# Mutations at a nanobody interface with a putative quinol monooxygenase

The target was a putative quinol monooxygenase from Thermodesulfobacteriota, possibly one domain of a larger protein. The site combined helical surface with nearby strands and loops. The binder was a 116-residue nanobody (VHH), numbered sequentially along its chain rather than by an antibody scheme. All structures and binding outcomes here were computed, not measured.

Target sequence: MNNNLVFTVQFDIKPEYISIFEKSLLHILNNMSAEDTFVSCYLDKNLSNETRYILYEIWNEPSVEAFIENQGSKEYRTEFNENIDNWTSSEKKVTMLAPVQEWHK

Starting nanobody sequence: EVQLVESGGGQVETGGSLRLSCQASGSTYLINSVAWFRQRPGKEREFVATIDRLLDYTTYGSSVKGRFTISRDNAKSTVYLQMNSLKPEDTAVYYCYAKLKHGESWGQGTQVTVSS

This is the structural model for those sequences.
């Protein structure tokens, strides 16, 4: 059975902070991709609103609580976590997803 | 090393609204999640709502879902519980709770009384 934790995160970023946001976010994503429980992540921009970023994340974690306990205090997340509220134009949106089916080539 | 102070409790009529605040101080970087629990008269403490530090993912107890909203303001180190459509059954002492990296912390509680 697929027990992965799957969620999306949407960020709306103030134009003047896009460069530092992207740099800080990529620092997280590059480090997190080496974690034992990491499965995959897609980072995309909305074509109609290029200040809107969407991440689709898949983790081999049994719950949100386990994910937070494991990832919440990682040093490579510190700069982003401390600054993200200043960079966003609206509150981030997180949607938890239940896997149904997947297909791969 | 983390202190939690609740505020915003009081008396309100059925159908009314209240907003509780939980302000955290001390080593707040240790907080993994903040929750509200409540203890109704003659009952054990029960889960109301929670929000985590990283995703801001929220969950609610079934008796409050749709009526209560938990939210966070990191700049003020404060978590809120917006309580709408209050019922006499919501009368309780409401406790703020923080799950820390190494342990936990509880507030002293704030009384909410909903009159008919």
């Amino acid at each position: 059975m697929n027990n992965n934790l799957v969620f999306t995160v949407q960020f709306d970023i103030k134009p003047e902070y896009i460069s530092i946001f992207e740099k800080s976010l990529l620092h997280i994503l590059n480090n997190m991709s080496a974690e034992d429980t990491f499965v995959s992540c897609y980072l995309d921009k909305n074509l109609s609103n290029e200040t809107r970023y969407i991440l689709y994340e898949i983790w081999n974690e049994p719950s949100v609580e386990a994910f937070i306990e494991n990832q919440g205090s990682k040093e490579y997340r510190t700069e982003f976590n401390e600054n993200i509220d200043n960079w966003t134009s609206s509150e981030k949106k997180v949607t938890m997803l239940a896997p149904v089916q997947e297909w791969h080539k | 090393e983390v202190q939690l102070v609740e505020s915003g409790g009081g008396q309100v009529e059925t159908g009314g609204s209240l907003r509780l605040s939980c302000q955290a101080s001390g080593s707040t970087y240790l907080i993994n999640s903040v929750a509200w629990f409540r203890q109704r008269p003659g009952k054990e403490r029960e889960f109301v709502a929670t929000i985590d530090r990283l995703l801001d993912y929220t969950t609610y107890g079934s008796s409050v879902k749709g009526r209560f909203t938990i939210s966070r303001d990191n700049a003020k180190s404060t978590v809120y519980l917006q309580m709408n459509s209050l019922k006499p059954e919501d009368t309780a002492v409401y406790y703020c709770y923080a799950k820390l990296k190494h342990g936990e912390s509880w507030g002293q509680g704030t009384q909410v009384t909903v009159s008919s």

In the starting model, the binder's CDR2 loop made most of the contacts, lying against a nonpolar patch of the target that included Phe7, Val64, Phe67, Ile68 and Val94. CDR1, CDR3 and the framework also reached the target. Each mutant was built on and compared with the working design, the best sequence up to that point.

## 1. L54W

In short, L54W likely meant much worse binding. In CDR2, Leu54 had rested against the target's Phe67, Ile68, Gln71 and Arg77, with a backbone hydrogen bond to Lys92. The mutant had no reliable binding pose, perhaps because the rigid indole ring was too bulky for this space.

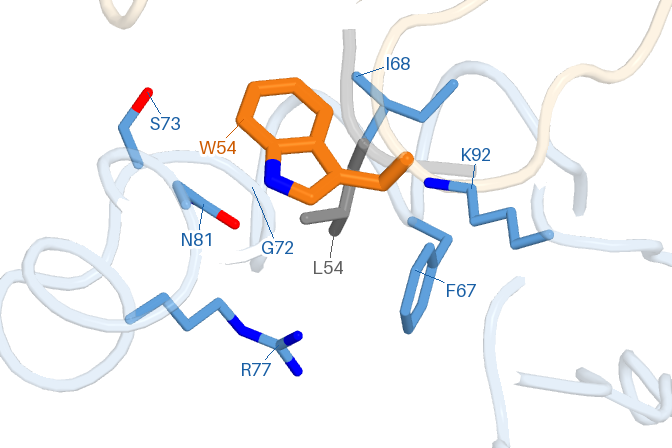
L54W near the target's Phe67, Ile68 and Arg77, with the old side chain gray, the new one orange and target residues blue. Dashes in these pictures mark polar contacts in a single prediction; the text counts only contacts that most of the models share.

## 2. L55Q

The predicted effect of L55Q was to weaken binding severely. Leu55, also in CDR2, had nestled among the target's Phe7, Phe67 and Val94. Glutamine could not be docked with confidence, suggesting that this nonpolar cluster offered an amide little in return for shedding its water. The starting sequence remained the working design.

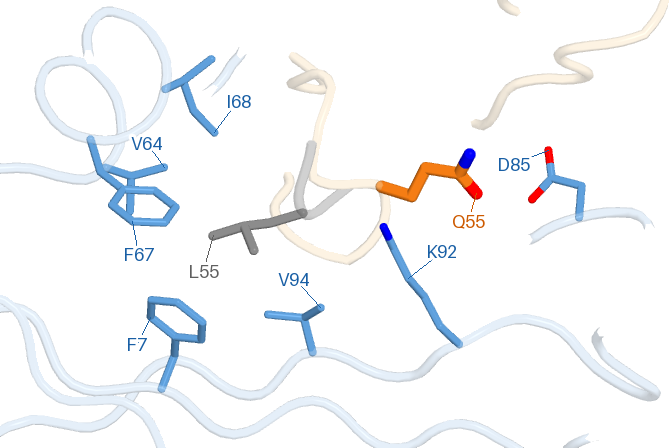
L55Q laid onto the earlier pose, near the target's Phe7, Phe67 and Val94.

## 3. D52L+L54I+Y57F

If D52L+L54I+Y57F were made, binding would probably be badly compromised. In CDR2, Asp52 had touched the target's Ile68, Leu54 had lain against Phe67 and Ile68, and Tyr57 had met Val64 and Met96. The loop became more hydrophobic, yet no dependable complex formed. The loss could not be assigned to any one mutation.

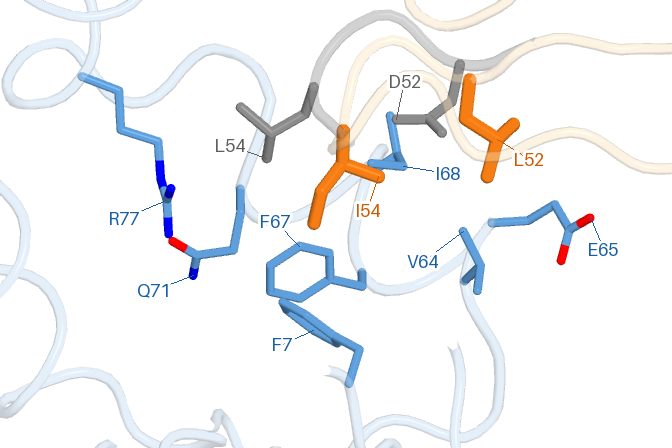
L54I and D52L laid onto the earlier pose, near the target's Val64, Phe67 and Ile68.

## 4. D52M+L54D+K101T

D52M+L54D+K101T sharply lowered predicted affinity and left the binder's placement uncertain. Methionine replaced the aspartate beside the target's Ile68, and CDR3 lost the lysine that had hydrogen-bonded to Ser73. Putting a carboxylate where Leu54 had met nonpolar side chains was a plausible cause, though it was not tested alone.

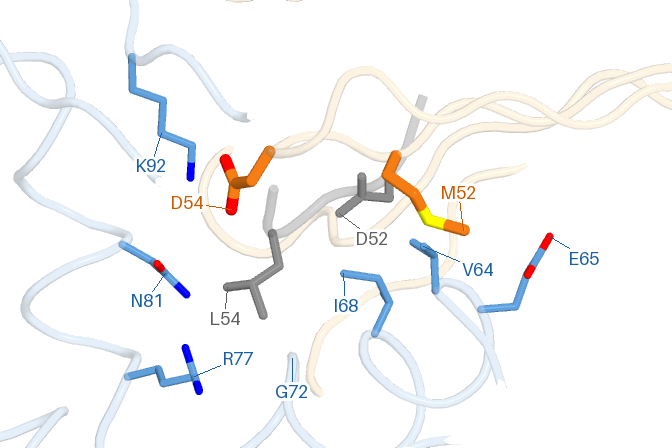
L54D and D52M near the target's Ile68, Arg77 and Lys92.

## 5. D52F+Y57H

Introduced into the binder, D52F+Y57H gave improved predicted affinity and became the working design. Phe52 kept the contact with the target's Ile68, now through a nonpolar ring. His57 retained Val64, gave up Met96, reached Glu65 and Ile68, and hydrogen-bonded to Glu65. Both changes appeared to suit a helix bearing aliphatic and acidic side chains, but their contributions were not separated.

Contacts also shifted elsewhere. The binder's Leu54 lost its contact with Arg77 and its backbone bond to Lys92, while Lys101 gained a hydrogen bond to Thr78. In the framework, Asn74 switched its hydrogen bond from the target's Asp85 to Glu91, and Asp73 came near that same acid, a possible repulsion.

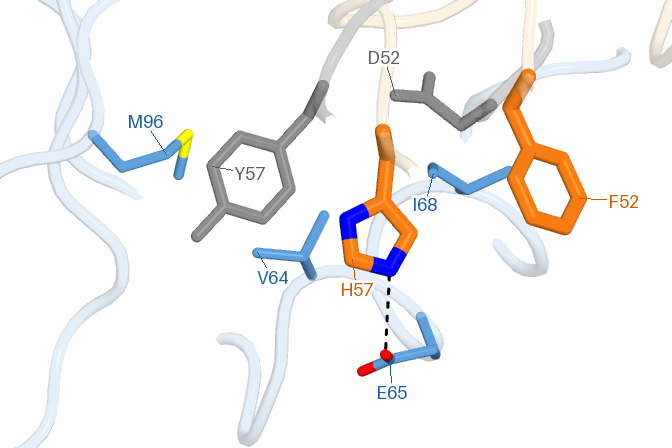
Y57H and D52F near the target's Val64, Glu65, Ile68 and Met96.

## 6. F52L+D56T

Following F52L+D56T, the modelled complex showed greatly impaired binding and no trustworthy pose. The mutations removed both the ring against the target's Ile68 and the salt bridge from Asp56, in CDR2, to the target's Lys92. Either loss might have been responsible.

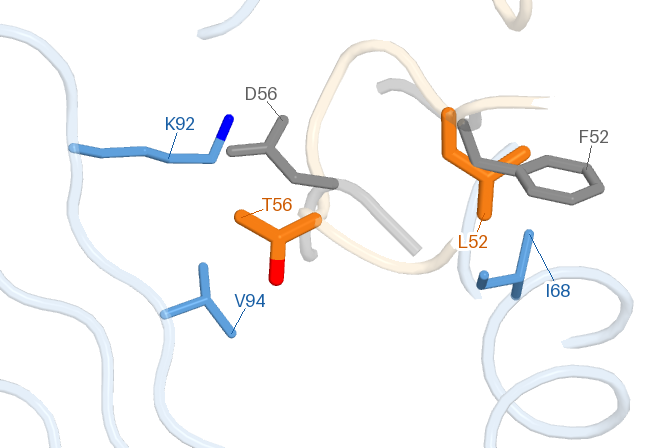
F52L and D56T laid onto the earlier pose, near the target's Ile68, Lys92 and Val94.

## 7. F52I

For F52I, the likely result was much worse binding, with no credible complex. This single mutation showed that hydrophobicity at position 52 was not enough. A β-branched side chain may have fitted the loop, or the target's Ile68, less well than a flat ring. Aromaticity was not a universal requirement, since the starting design had docked with aspartate here.

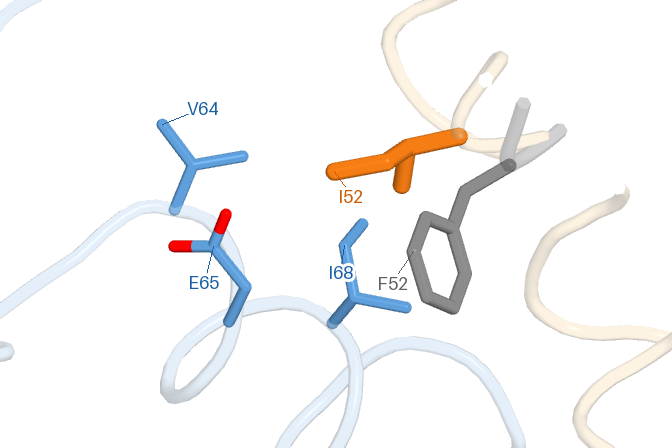
F52I near the target's Val64, Glu65 and Ile68.

## 8. L54I+T59N+K101R

What L54I+T59N+K101R did to predicted binding was weaken it greatly, leaving the pose unresolved. The binder's Leu54 had lain against Phe67 and Ile68, and Thr59, in CDR2, had only grazed Glu65. Lys101 had formed a salt bridge with the target's Glu75 and a hydrogen bond with Thr78. The mutations preserved charge and polarity, so altered shape was a possible explanation, but no culprit was isolated.

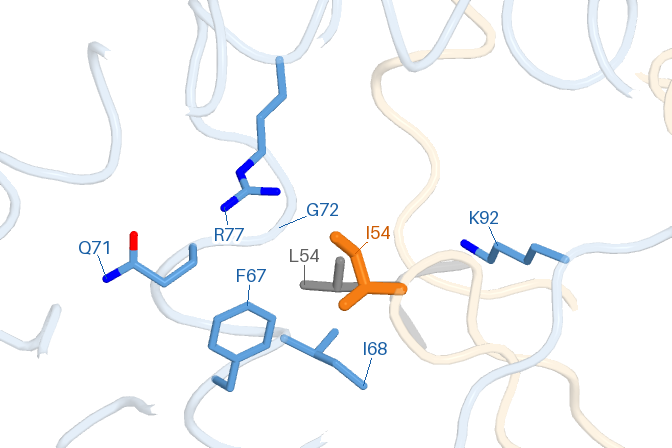
L54I near the target's Phe67, Ile68 and Arg77.

## 9. Y29A+F52L+D56A

Were Y29A+F52L+D56A made, binding would probably suffer heavily. The binder's Tyr29, in CDR1, had leaned on the target's Glu82, Phe52 had met Ile68, and Asp56 had paired with Lys92. All were replaced by smaller side chains, and no convincing pose remained. As in mutant 6, the effects at positions 52 and 56 were confounded.

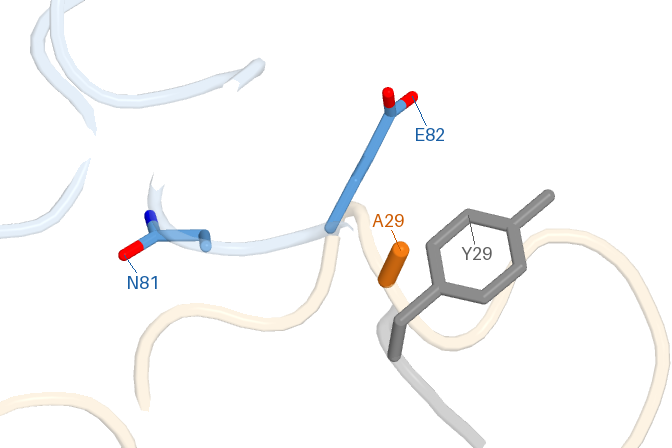
Y29A near the target's Asn81 and Glu82.

## 10. Y29T+L54T+L55I

Y29T+L54T+L55I lowered predicted affinity, and the binder adopted a different pose. Thr29 made no consistent contact where tyrosine had met the target's Glu82. Thr54 left Phe67 and Ile68 for Glu91 and Lys92, forming a backbone-to-backbone hydrogen bond with Val94. Ile55 kept Val94 and reached Met96 but lost Phe7 and Phe67. The new contacts apparently did not make up for leaving the aromatic patch.

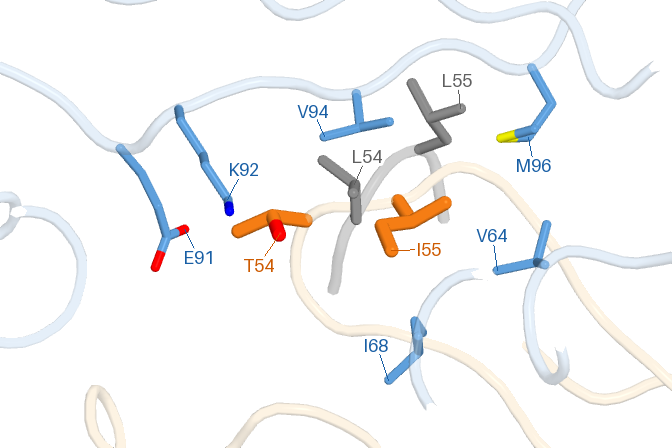
L55I and L54T, with the old binder laid onto the new pose, near the target's Glu91, Lys92, Val94 and Met96.

## 11. Y29L+R53G+L54S

Once introduced, Y29L+R53G+L54S gave a severely compromised predicted affinity and no dependable pose. Tyr29 had touched the target's Glu82, while Arg53, in CDR2, had lain along Asn81 and bonded through its backbone to Lys92. Glycine may have loosened the loop, and serine offered little to replace Leu54 against Phe67 and Ile68. Neither effect was tested separately.

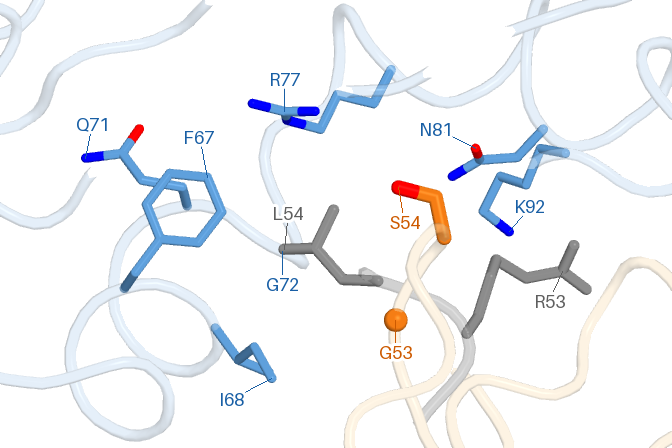
L54S and R53G laid onto the earlier pose, near the target's Phe67, Ile68, Asn81 and Lys92.

## 12. L55W+D56Q

After L55W+D56Q, computed binding was far weaker, and the binder could not be placed reliably. Tryptophan may have overfilled the space Leu55 had occupied among the target's Phe7, Phe67 and Val94. Glutamine also removed the salt bridge to Lys92, so bulk was not established as the cause.

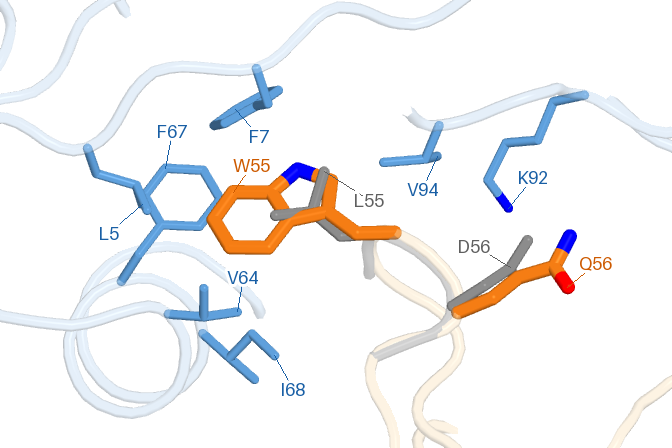
L55W and D56Q laid onto the earlier pose, near the target's Phe7, Phe67, Lys92 and Val94.

## 13. R53K

In brief, R53K likely meant better binding, and it was carried into the working design. Arg53 had rested against the target's Asn81. Lys53 instead hydrogen-bonded to the backbone of Asn81 and formed a salt bridge with Asp85, while keeping the backbone bond to Lys92. Because the charge was unchanged, the gain probably came from better placement of the compact ammonium group.

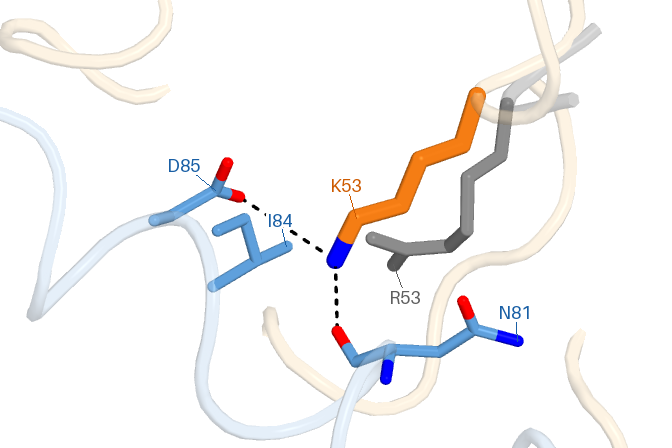
R53K near the target's Asn81, Ile84 and Asp85.

## 14. L54W+H57V+K101L

The expected effect of L54W+H57V+K101L was to weaken binding drastically, and no clear pose emerged. Valine could not reproduce the hydrogen bond from His57 to the target's Glu65, nor leucine the salt bridge from Lys101 to Glu75. The cost of those losses was unclear, because L54W, beside Phe67 and Ile68, had already been highly damaging alone in mutant 1.

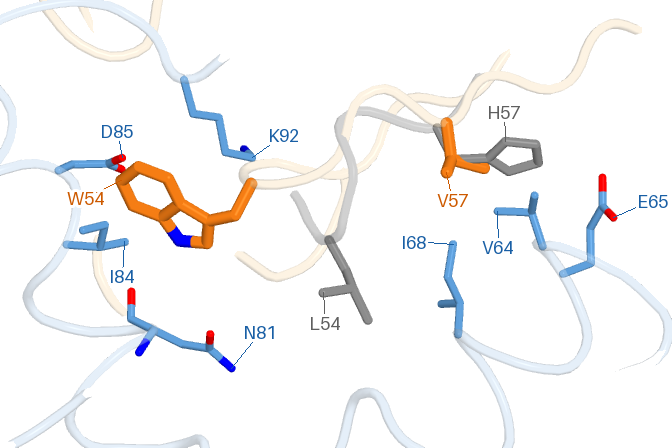
L54W and H57V laid onto the earlier pose, near the target's Val64, Glu65, Ile68 and Lys92.

## 15. L55D

If L55D were made, binding would probably be severely compromised. The model gave no reliable complex once a carboxylate replaced the leucine among the target's Phe7, Phe67 and Val94. Together with L55Q, this suggested that the cluster was poorly suited to polar groups, whether charged or neutral.

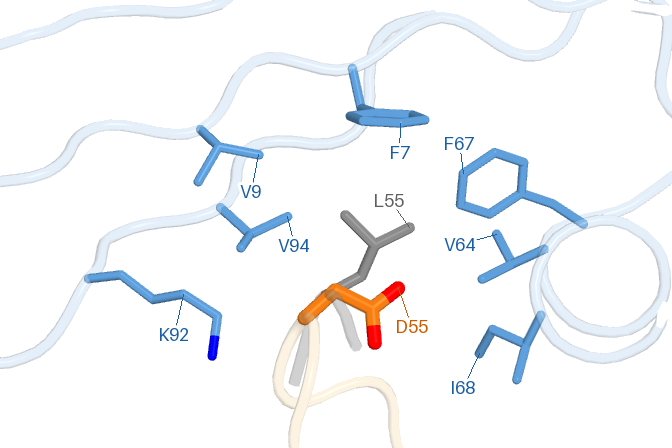
L55D laid onto the earlier pose, near the target's Phe7, Val9, Phe67 and Val94.

## 16. Y29N+L30I+D56N

Y29N+L30I+D56N raised predicted affinity and became the working design. In CDR1, Asn29 kept contact with the target's Glu82 and added a hydrogen bond to its backbone, while Ile30 settled against Glu82 where leucine had only brushed it. Asn56 exchanged the salt bridge with Lys92 for a hydrogen bond and close contact. The binder's Lys101 also came to rest against Thr78. No single mutation could be credited, but a negative charge at position 56 was evidently dispensable in this combination.

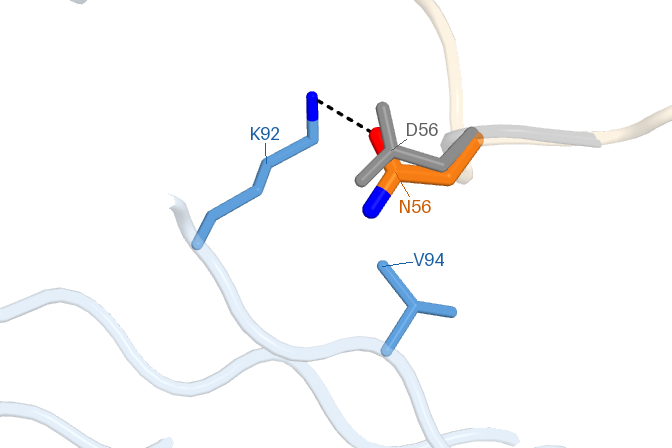
D56N near the target's Lys92 and Val94.

## 17. L54M

With L54M, the modelled complex showed essentially unchanged binding, and the working design kept leucine. Met54 preserved the contacts with the target's Phe67 and Ile68 and also reached Gly72 and Arg77, without evident benefit. A flexible nonpolar chain of about leucine's size seemed able to fit where tryptophan had not.

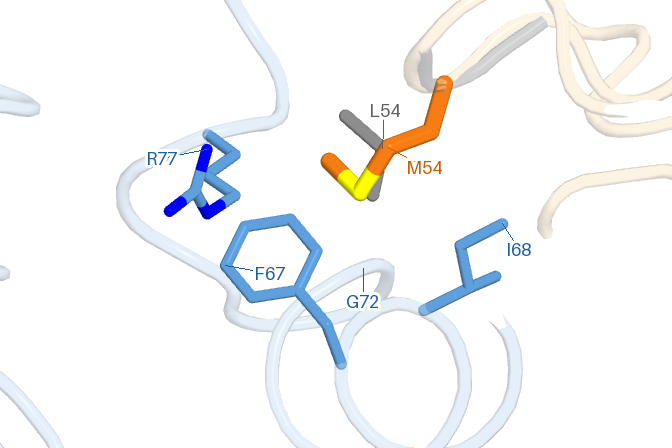
L54M near the target's Phe67, Ile68, Gly72 and Arg77.

## The resulting design

The best design overall was mutant 16, which carried Y29N+L30I+D52F+R53K+D56N+Y57H. Its interface was modelled with confidence, and it was predicted to bind far better than the starting nanobody.

Final sequence: EVQLVESGGGQVETGGSLRLSCQASGSTNIINSVAWFRQRPGKEREFVATIFKLLNHTTYGSSVKGRFTISRDNAKSTVYLQMNSLKPEDTAVYYCYAKLKHGESWGQGTQVTVSS

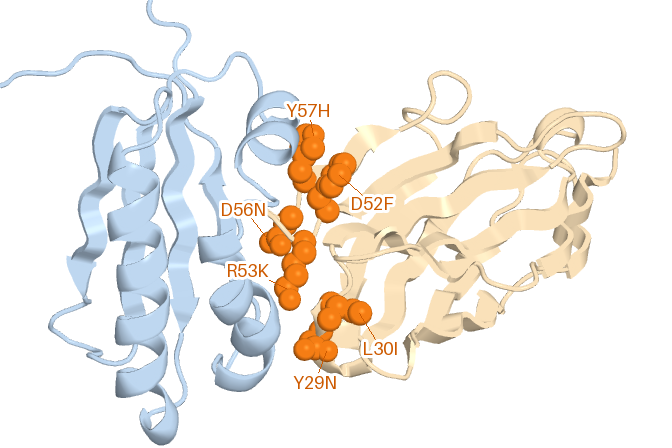
The final complex, with the target pale blue, the binder pale orange and side chains that differ from the start shown as orange spheres.

## What the predictions favored

CDR2 carried the interface, and the predictions favored a closely fitted nonpolar core. That meant leucine at binder position 55 against the target's Phe7, Phe67 and Val94, leucine or methionine at 54 against Phe67 and Ile68, and phenylalanine at 52 against Ile68.

Around this core, they favored well-placed polar groups. The binder's Lys53 paired with the target's Asp85, the one gain traced to a single mutation. His57 bonded to Glu65, Asn56 to Lys92, and Asn29 to the backbone of Glu82, with Ile30 alongside, although these were supported only in combinations. Lys101 paired with Glu75 and framework Asn74 bonded to Glu91, but neither was varied alone.

The clearest things to avoid were polar side chains at 55, tryptophan at 54 and isoleucine in place of Phe52. Small polar or β-branched residues at 54 appeared only in combinations that fared poorly. Overall, the predictions favored preserving the shape of the nonpolar core and refining the hydrogen bonds and charge pairs at its rim.